Interviewer: The target is a bacterial Dabb family protein.

Target sequence: MVYHIVMWNFLDSMTEEEKKSAGSRIKEELMAVKEQVKGAISIEVILSPLSSSNMEMALMSSFENEKALKQYQEHPAHLKAADYIRKVTCSRACMDYEI

Starting binder: GEEEEEEELSEETRARVEAFAERMFERYQRYPEENGWSDDDARETIYEVVREFAYEAPPEDDEDFERRARRYLSYA

Predicted starting complex, target first:
């Protein structure tokens, strides 16, 4: 099983209302990609970090294998969602691992 | 200063973008039960995103383009 974890902050120029709207859109779009890709086991977007966090948004996902993760990332629905995420976020950190 | 005007891609860069986008489309796995994406929409989306990468990180050579493009596209 492959786990795919990504964390971001929203751009400093964004208002709290803009961050809330962007986060909701991102969650909806990424969860919709799950339904279009074989081998995606779970996709969760975290938008309510506890106060000890230094990141504002996280993607917590899992896939059957590395091939399934690659198919998720190359899917046109993901490309469109990722393009939007890139335009509203910064400070991306990613950890992919296999258990 | 910062340039605010968008530059046109060279013919060589355009050809690289088109070739890469077509290879991605050929690997795109359609799931028949998910009829929300036409082939035309998929191709257009792939091309537009790869074209944006080429503007942000103009390729210096062929060997580096594929690796950097894939890193760009796997943002999420």
């Amino acid at each position: 099983m492959v786990y795919h974890i990504v964390m971001w902050n929203f751009l400093d120029s964004m208002t709290e209302e803009e961050k809330k709207s962007a986060g909701s859109r991102i969650k909806e779009e990424l969860m919709a990609v799950k339904e279009q890709v074989k081998g995606a086991i779970s996709i969760e977007v975290i938008l309510s970090p506890l106060s000890s966090s230094n990141m504002e948004m996280a993607l917590m996902s899992s896939f059957e294998n590395e091939k399934a993760l690659k198919q998720y990332q190359e899917h046109p629905a993901h490309l469109k969602a990722a393009d939007y995420i890139r335009k509203v976020t910064c400070s991306r950190a990613c950890m992919d691992y296999e258990i | 200063g910062e340039e605010e005007e968008e530059e046109e891609l060279s013919e060589e860069t355009r050809a690289r973008v088109e070739a890469f986008a077509e290879r991605m489309f050929e690997r795109y796995q359609r799931y028949p039960e998910e009829n929300g994406w036409s082939d035309d929409d998929a191709r257009e989306t792939i091309y537009e995103v790869v074209r944006e990468f080429a503007y942000e990180a103009p390729p210096e050579d062929d060997e580096d383009f594929e690796r950097r493009a894939r890193r760009y596209l796997s943002y999420a």

Every effect on binding and every structure here is a model's prediction, with no assay behind it.

Do Q29S, E34K, E52N and Y75R make a better or a worse binder?

Designer: A worse one, by prediction. In the binder's tail, Tyr75 lies against target Trp8, Ile85, Arg86 and Arg92 and hydrogen-bonds to Thr89. Arginine keeps only the Arg86 and Arg92 contacts, plausibly paying for bringing like charges together. Ser29 also drops a hydrogen bond to target Gln71, and Asn52 trades a salt bridge with target Lys87 for a hydrogen bond to Asp83.

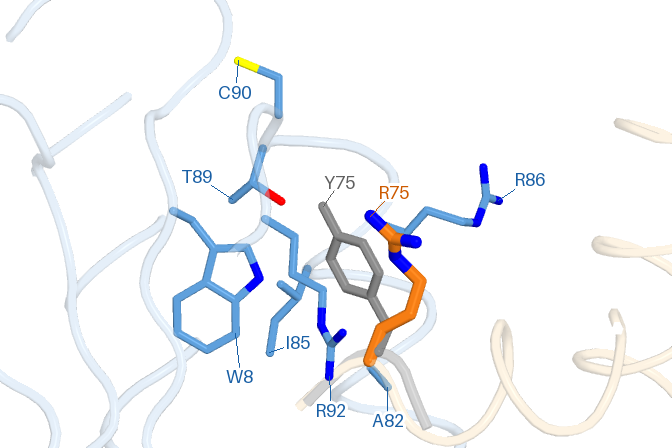
Y75R near target Trp8, Ile85 and Arg92, with the old side chain gray, the new one orange and target residues blue. The close-ups each come from a single predicted structure, whose polar contacts are dashed; the text follows the consensus of the predictions, so the two can differ.

Interviewer: Do Y28K, Q29A, Y72L and Y75W bring stronger binding than the incumbent, still our starting design?

Designer: No, predicted binding weakens. Trp75 preserves the tyrosine's contacts, so the cost may lie elsewhere. Lys28, in helix 2, gives up the ring that rested on target His75 and Pro76, while Leu72, in helix 4, leaves target Arg86 for Leu79.

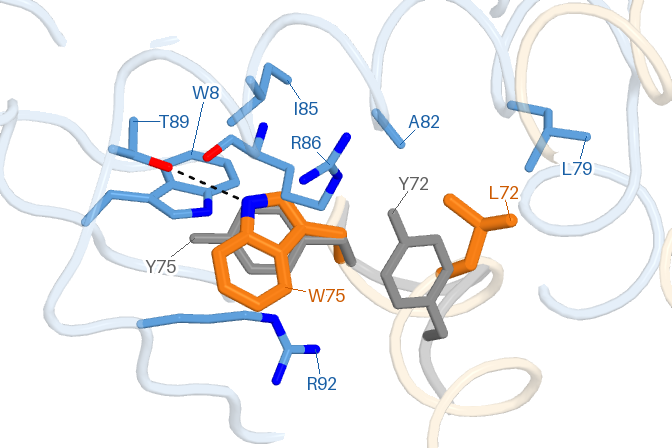
Y75W and Y72L with target Trp8, Leu79 and Arg86.

Interviewer: Will E34Q and Y75E let the binder engage more strongly?

Designer: No, less strongly in the model. Loop residue Gln34 gains contact with target Gln71, but Glu75 loses target Trp8 and Thr89. Despite the nearby arginines, a negative charge seems a poor substitute for the ring.

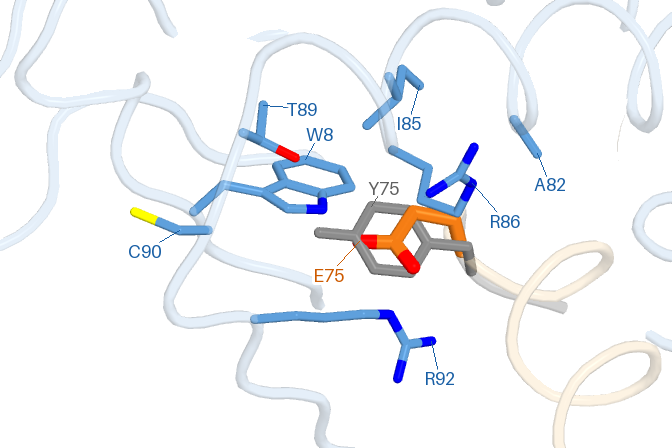
Y75E beside target Trp8, Arg86 and Arg92.

Interviewer: Claim: E34S with A76G beats the incumbent. Agree?

Designer: Disagree; it is predicted to bind worse. The binder's last residue, Ala76, nestles against target Trp8, His78 and Ala82, its backbone bonding to target His4 and Tyr72. Glycine keeps those bonds but loses the packing, suggesting the methyl group matters. Ser34 only grazes the target.

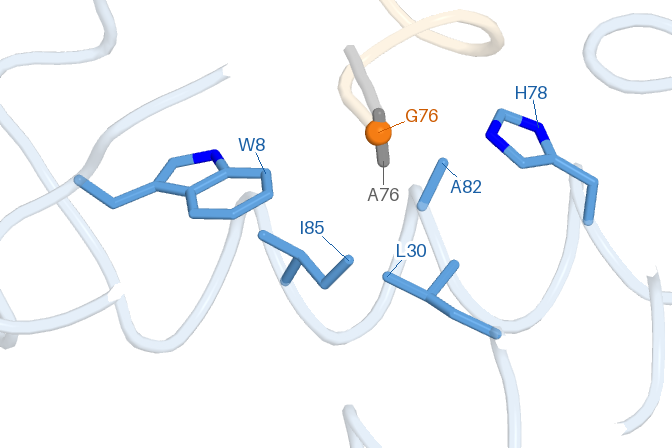
A76G among target Trp8, His78 and Ala82.

Interviewer: Tell me whether E56Q and A76E leave binding better or worse.

Designer: Far worse, the model says, with no reliable placement of the binder. Glu56, in helix 3, only brushed target Arg86, so I suspect Glu76, which would push a larger, charged group into alanine's snug site.

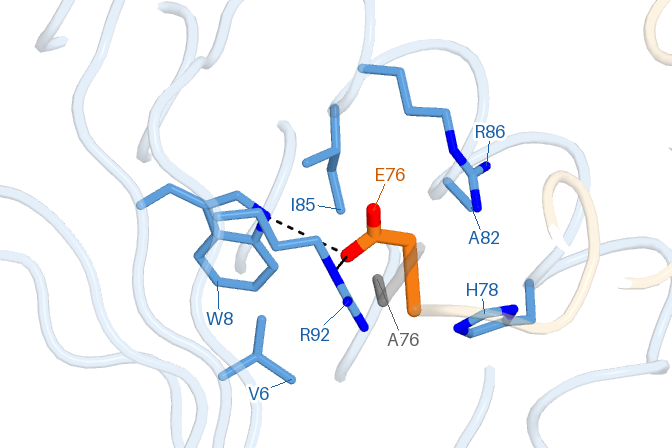
A76E with target Val6, Trp8 and His78.

Interviewer: Do Q29K and I46L make the association less stable?

Designer: Yes, the computed association is less stable. Lys29 forfeits the hydrogen bond to target Gln71. In helix 3, Leu46 still meets target Leu79 but misses Pro76, which isoleucine's different branching may help it reach.

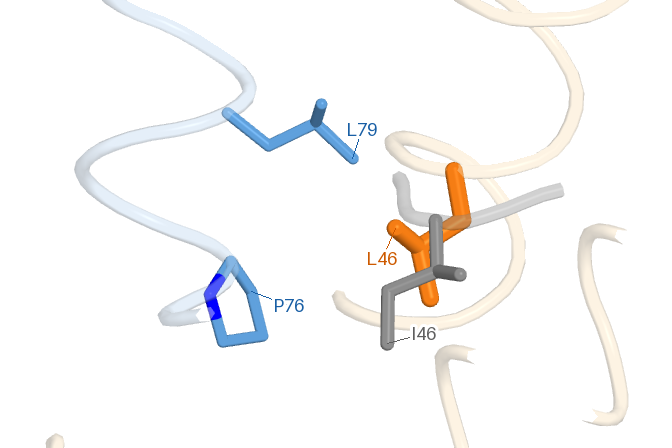
I46L next to target Pro76 and Leu79.

Interviewer: Better or worse with E52P, E56G, R70M and Y75L?

Designer: Much worse by prediction, and the pose is uncertain. Proline and glycine could destabilize helix 3, Met70 cannot keep helix 4's salt bridge to target Glu74, and Leu75 lacks the ring. Any of these might contribute.

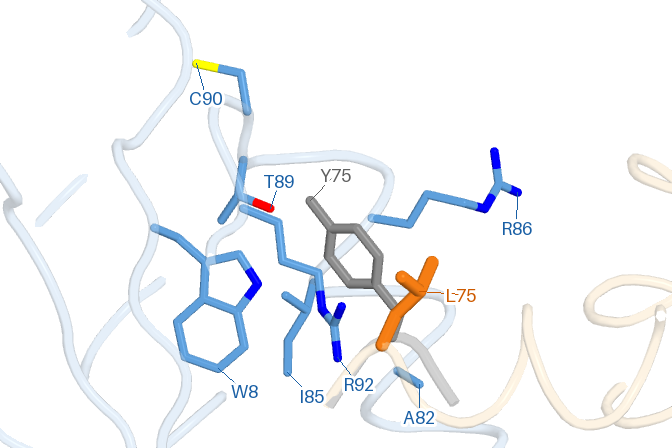
Y75L with target Trp8, Ile85 and Arg92.

Interviewer: Do E34D and A76K strengthen binding?

Designer: No, modelled binding weakens sharply, leaving no trustworthy pose. Binder Glu34 had no lasting contact to lose. With lysine faring as badly as glutamate at 76, I infer that bulk is the problem, whichever the charge.

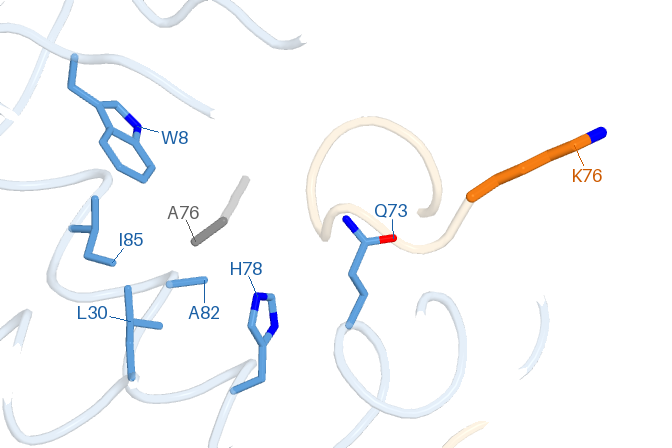
A76K laid onto the earlier design's pose, near target Trp8, Leu30 and His78.

Interviewer: Will E56I, Y72W, L73F and Y75F give stronger engagement?

Designer: No, about as strong in the model, so the incumbent stays. Phe75 keeps the packing without bonding to target Thr89. In helix 4, Trp72 holds target Arg86 and Phe73 holds Leu79 while adding Gln73. This stretch appears to tolerate aromatic replacements, though gains could be masking losses.

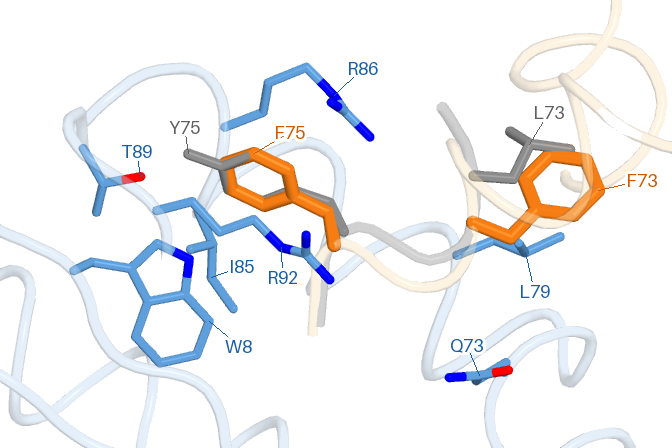
Y75F and L73F with target Trp8, Gln73 and Leu79.

Interviewer: Claim: W37H with A42V is the better binder. Agree?

Designer: Disagree; the prediction is worse, without a dependable pose. Loop residue Trp37 covered target Pro76 and Ala77, and Ala42 in helix 3 also touched Pro76. Histidine offers less nonpolar surface, and valine may crowd the site.

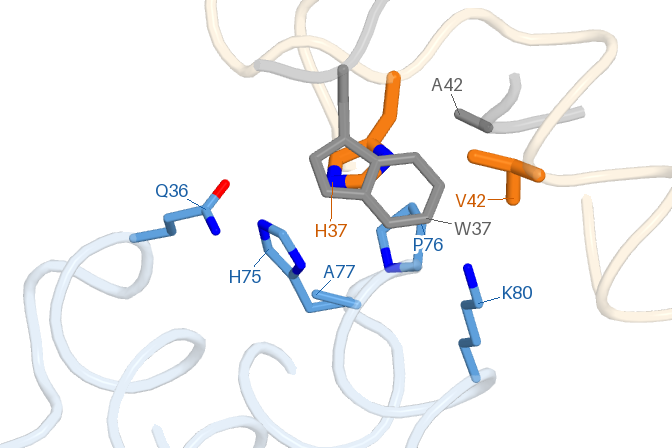
W37H and A42V around target Pro76 and Ala77.

Interviewer: Where do E34D, E52R, Y72R and A76M leave binding?

Designer: Far worse, as computed, and the binder's position is unresolved. Arg52 and Arg72 could be repelled by target Lys87 and Arg86. Met76 fits the suspicion that even uncharged bulk is unwelcome there.

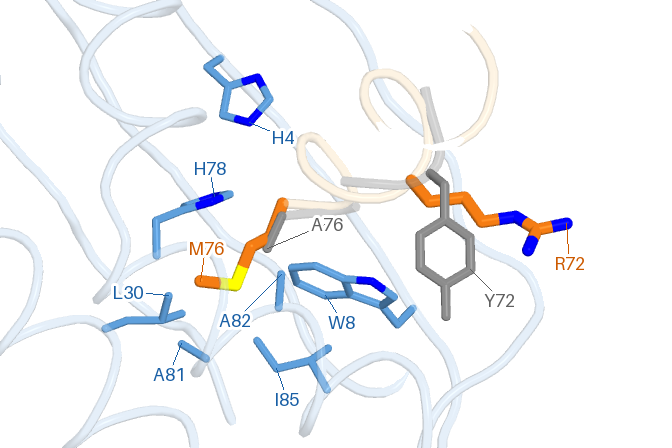
A76M and Y72R with target Trp8, His78 and Ile85.

Interviewer: Do Q29N, Y31V, W37F and Y75L destabilize the association?

Designer: Yes, greatly in the prediction, which settles on no convincing pose. All shrink side chains that touched the target, including loop residue Tyr31 on target Lys38. Lost surface is a plausible cause.

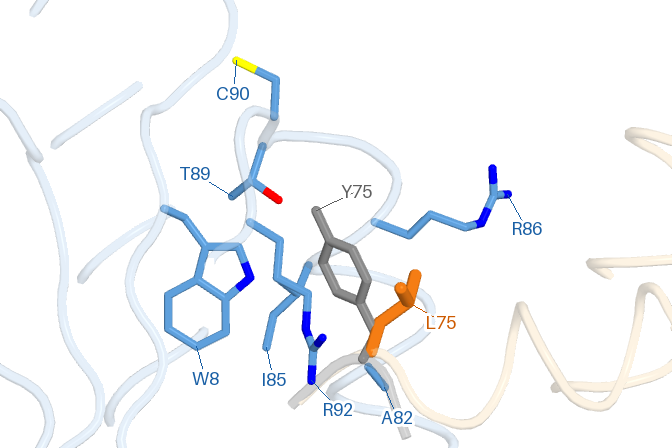
Y75L beside target Trp8, Ile85 and Arg86.

Interviewer: Is the binder better or worse with R27N, W37Y, E52D and Y75F?

Designer: Predicted worse. Tyr37 and Phe75 retain their packing, though the bond to target Thr89 goes. Asn27, in helix 2, loses the salt bridge to target Glu74. Asp52 loses the one to target Lys87 while staying near negative Asp83, so poorer charge pairing may be responsible.

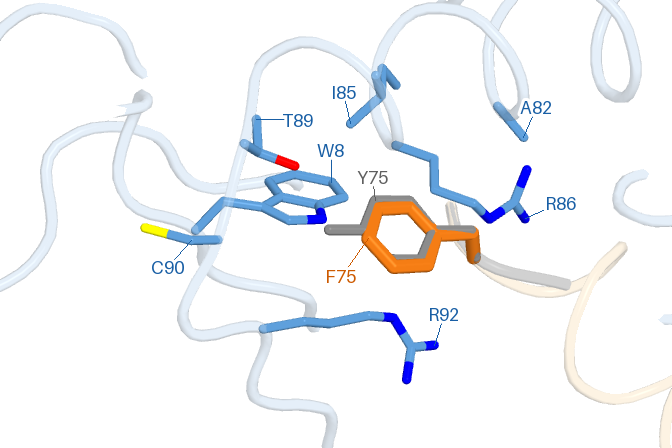
Y75F among target Trp8, Thr89 and Arg92.

Interviewer: Do T45I and V49S bring stronger binding?

Designer: Yes, far stronger in the model, and this becomes the incumbent. Both sit in helix 3. Thr45 only skimmed target Pro76 and Lys80, whereas isoleucine settles onto Pro76, probably a better nonpolar match. Ser49 keeps target Leu79 but withdraws from Asp83, perhaps sparing that charge a greasy neighbor. Neither swap appears alone, so the credit is shared.

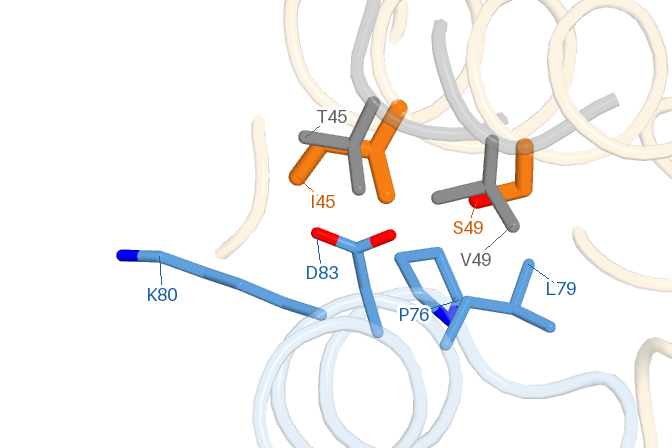
T45I and V49S facing target Pro76, Leu79 and Asp83.

Interviewer: On that incumbent, will W37Y, E52A, P59V and S74A strengthen engagement?

Designer: Yes, predicted engagement is stronger, and these swaps carry forward too. Tyr37 gives up a hydrogen bond to target Gln36 but adds His75 to its packing on Pro76, Ala77 and Lys80. Ala52 removes a negative charge near target Asp83, which may ease repulsion. Ala74 keeps serine's contacts, and loop residue Val59 makes no steady ones. W37Y also appeared in a weaker design, so I cannot single it out.

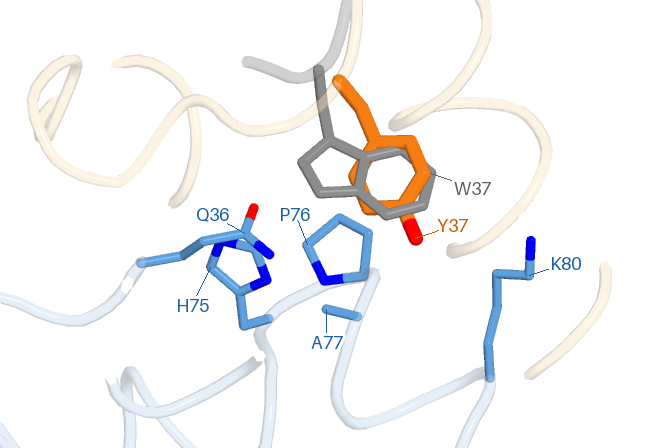
W37Y against target His75, Pro76 and Lys80.

Interviewer: Claim: adding E33M, A42G, I45L and Y72F improves on the incumbent. Agree?

Designer: Disagree; it is expected to bind far worse, with no credible pose. In the incumbent, Ile45 spans target Pro76, Leu79 and Lys80, a fit leucine may not reproduce. Phe72 lacks the hydroxyl available for bonding to target Arg86, Met33 alters a loop contact with target Lys38, and Gly42 may loosen helix 3.

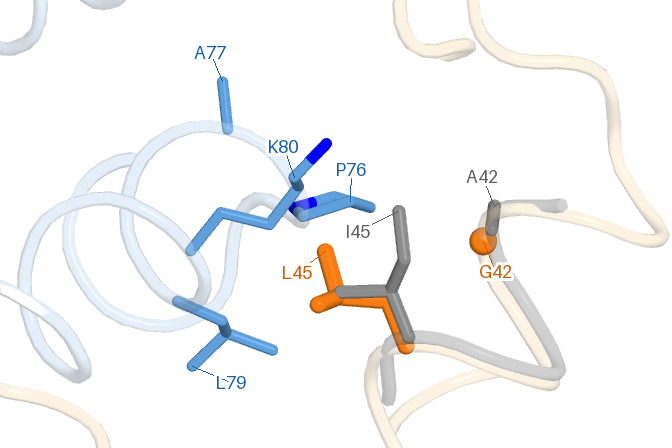
I45L and A42G laid onto the earlier design's pose, near target Pro76, Leu79 and Lys80.

Interviewer: Which design comes out best?

Designer: The one carrying T45I, V49S, W37Y, E52A, P59V and S74A. It is predicted to bind far better than the start, with a confidently modelled interface.

Final binder: GEEEEEEELSEETRARVEAFAERMFERYQRYPEENGYSDDDAREIIYESVRAFAYEAPVEDDEDFERRARRYLAYA

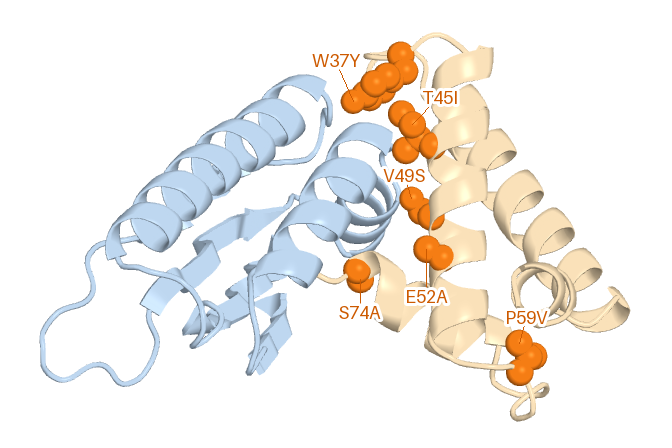
The whole final complex, with the target pale blue, the binder pale orange and side chains that differ from the start as orange spheres.

Interviewer: What does this target want from a binder?

Designer: The predictions favor nonpolar cover over target Pro76 and Leu79, from aromatics at binder positions 28 and 37, isoleucines at 45 and 46, and leucine or perhaps phenylalanine at 73. They favor small, uncharged residues at 49 and 52 near target Asp83, and arginines at 27 and 70 pairing with target Glu74. Toward the tail, they favor an aromatic at 72 against target Arg86, tyrosine or possibly phenylalanine at 75 against target Trp8 and Arg92, and a final alanine with its backbone bonds intact.

Since the swaps came in groups, these preferences are inferences. They argue against enlarging Ala76 or stripping its methyl, putting a charge or leucine at 75, shrinking the contacting rings together, and placing proline or glycine in helix 3.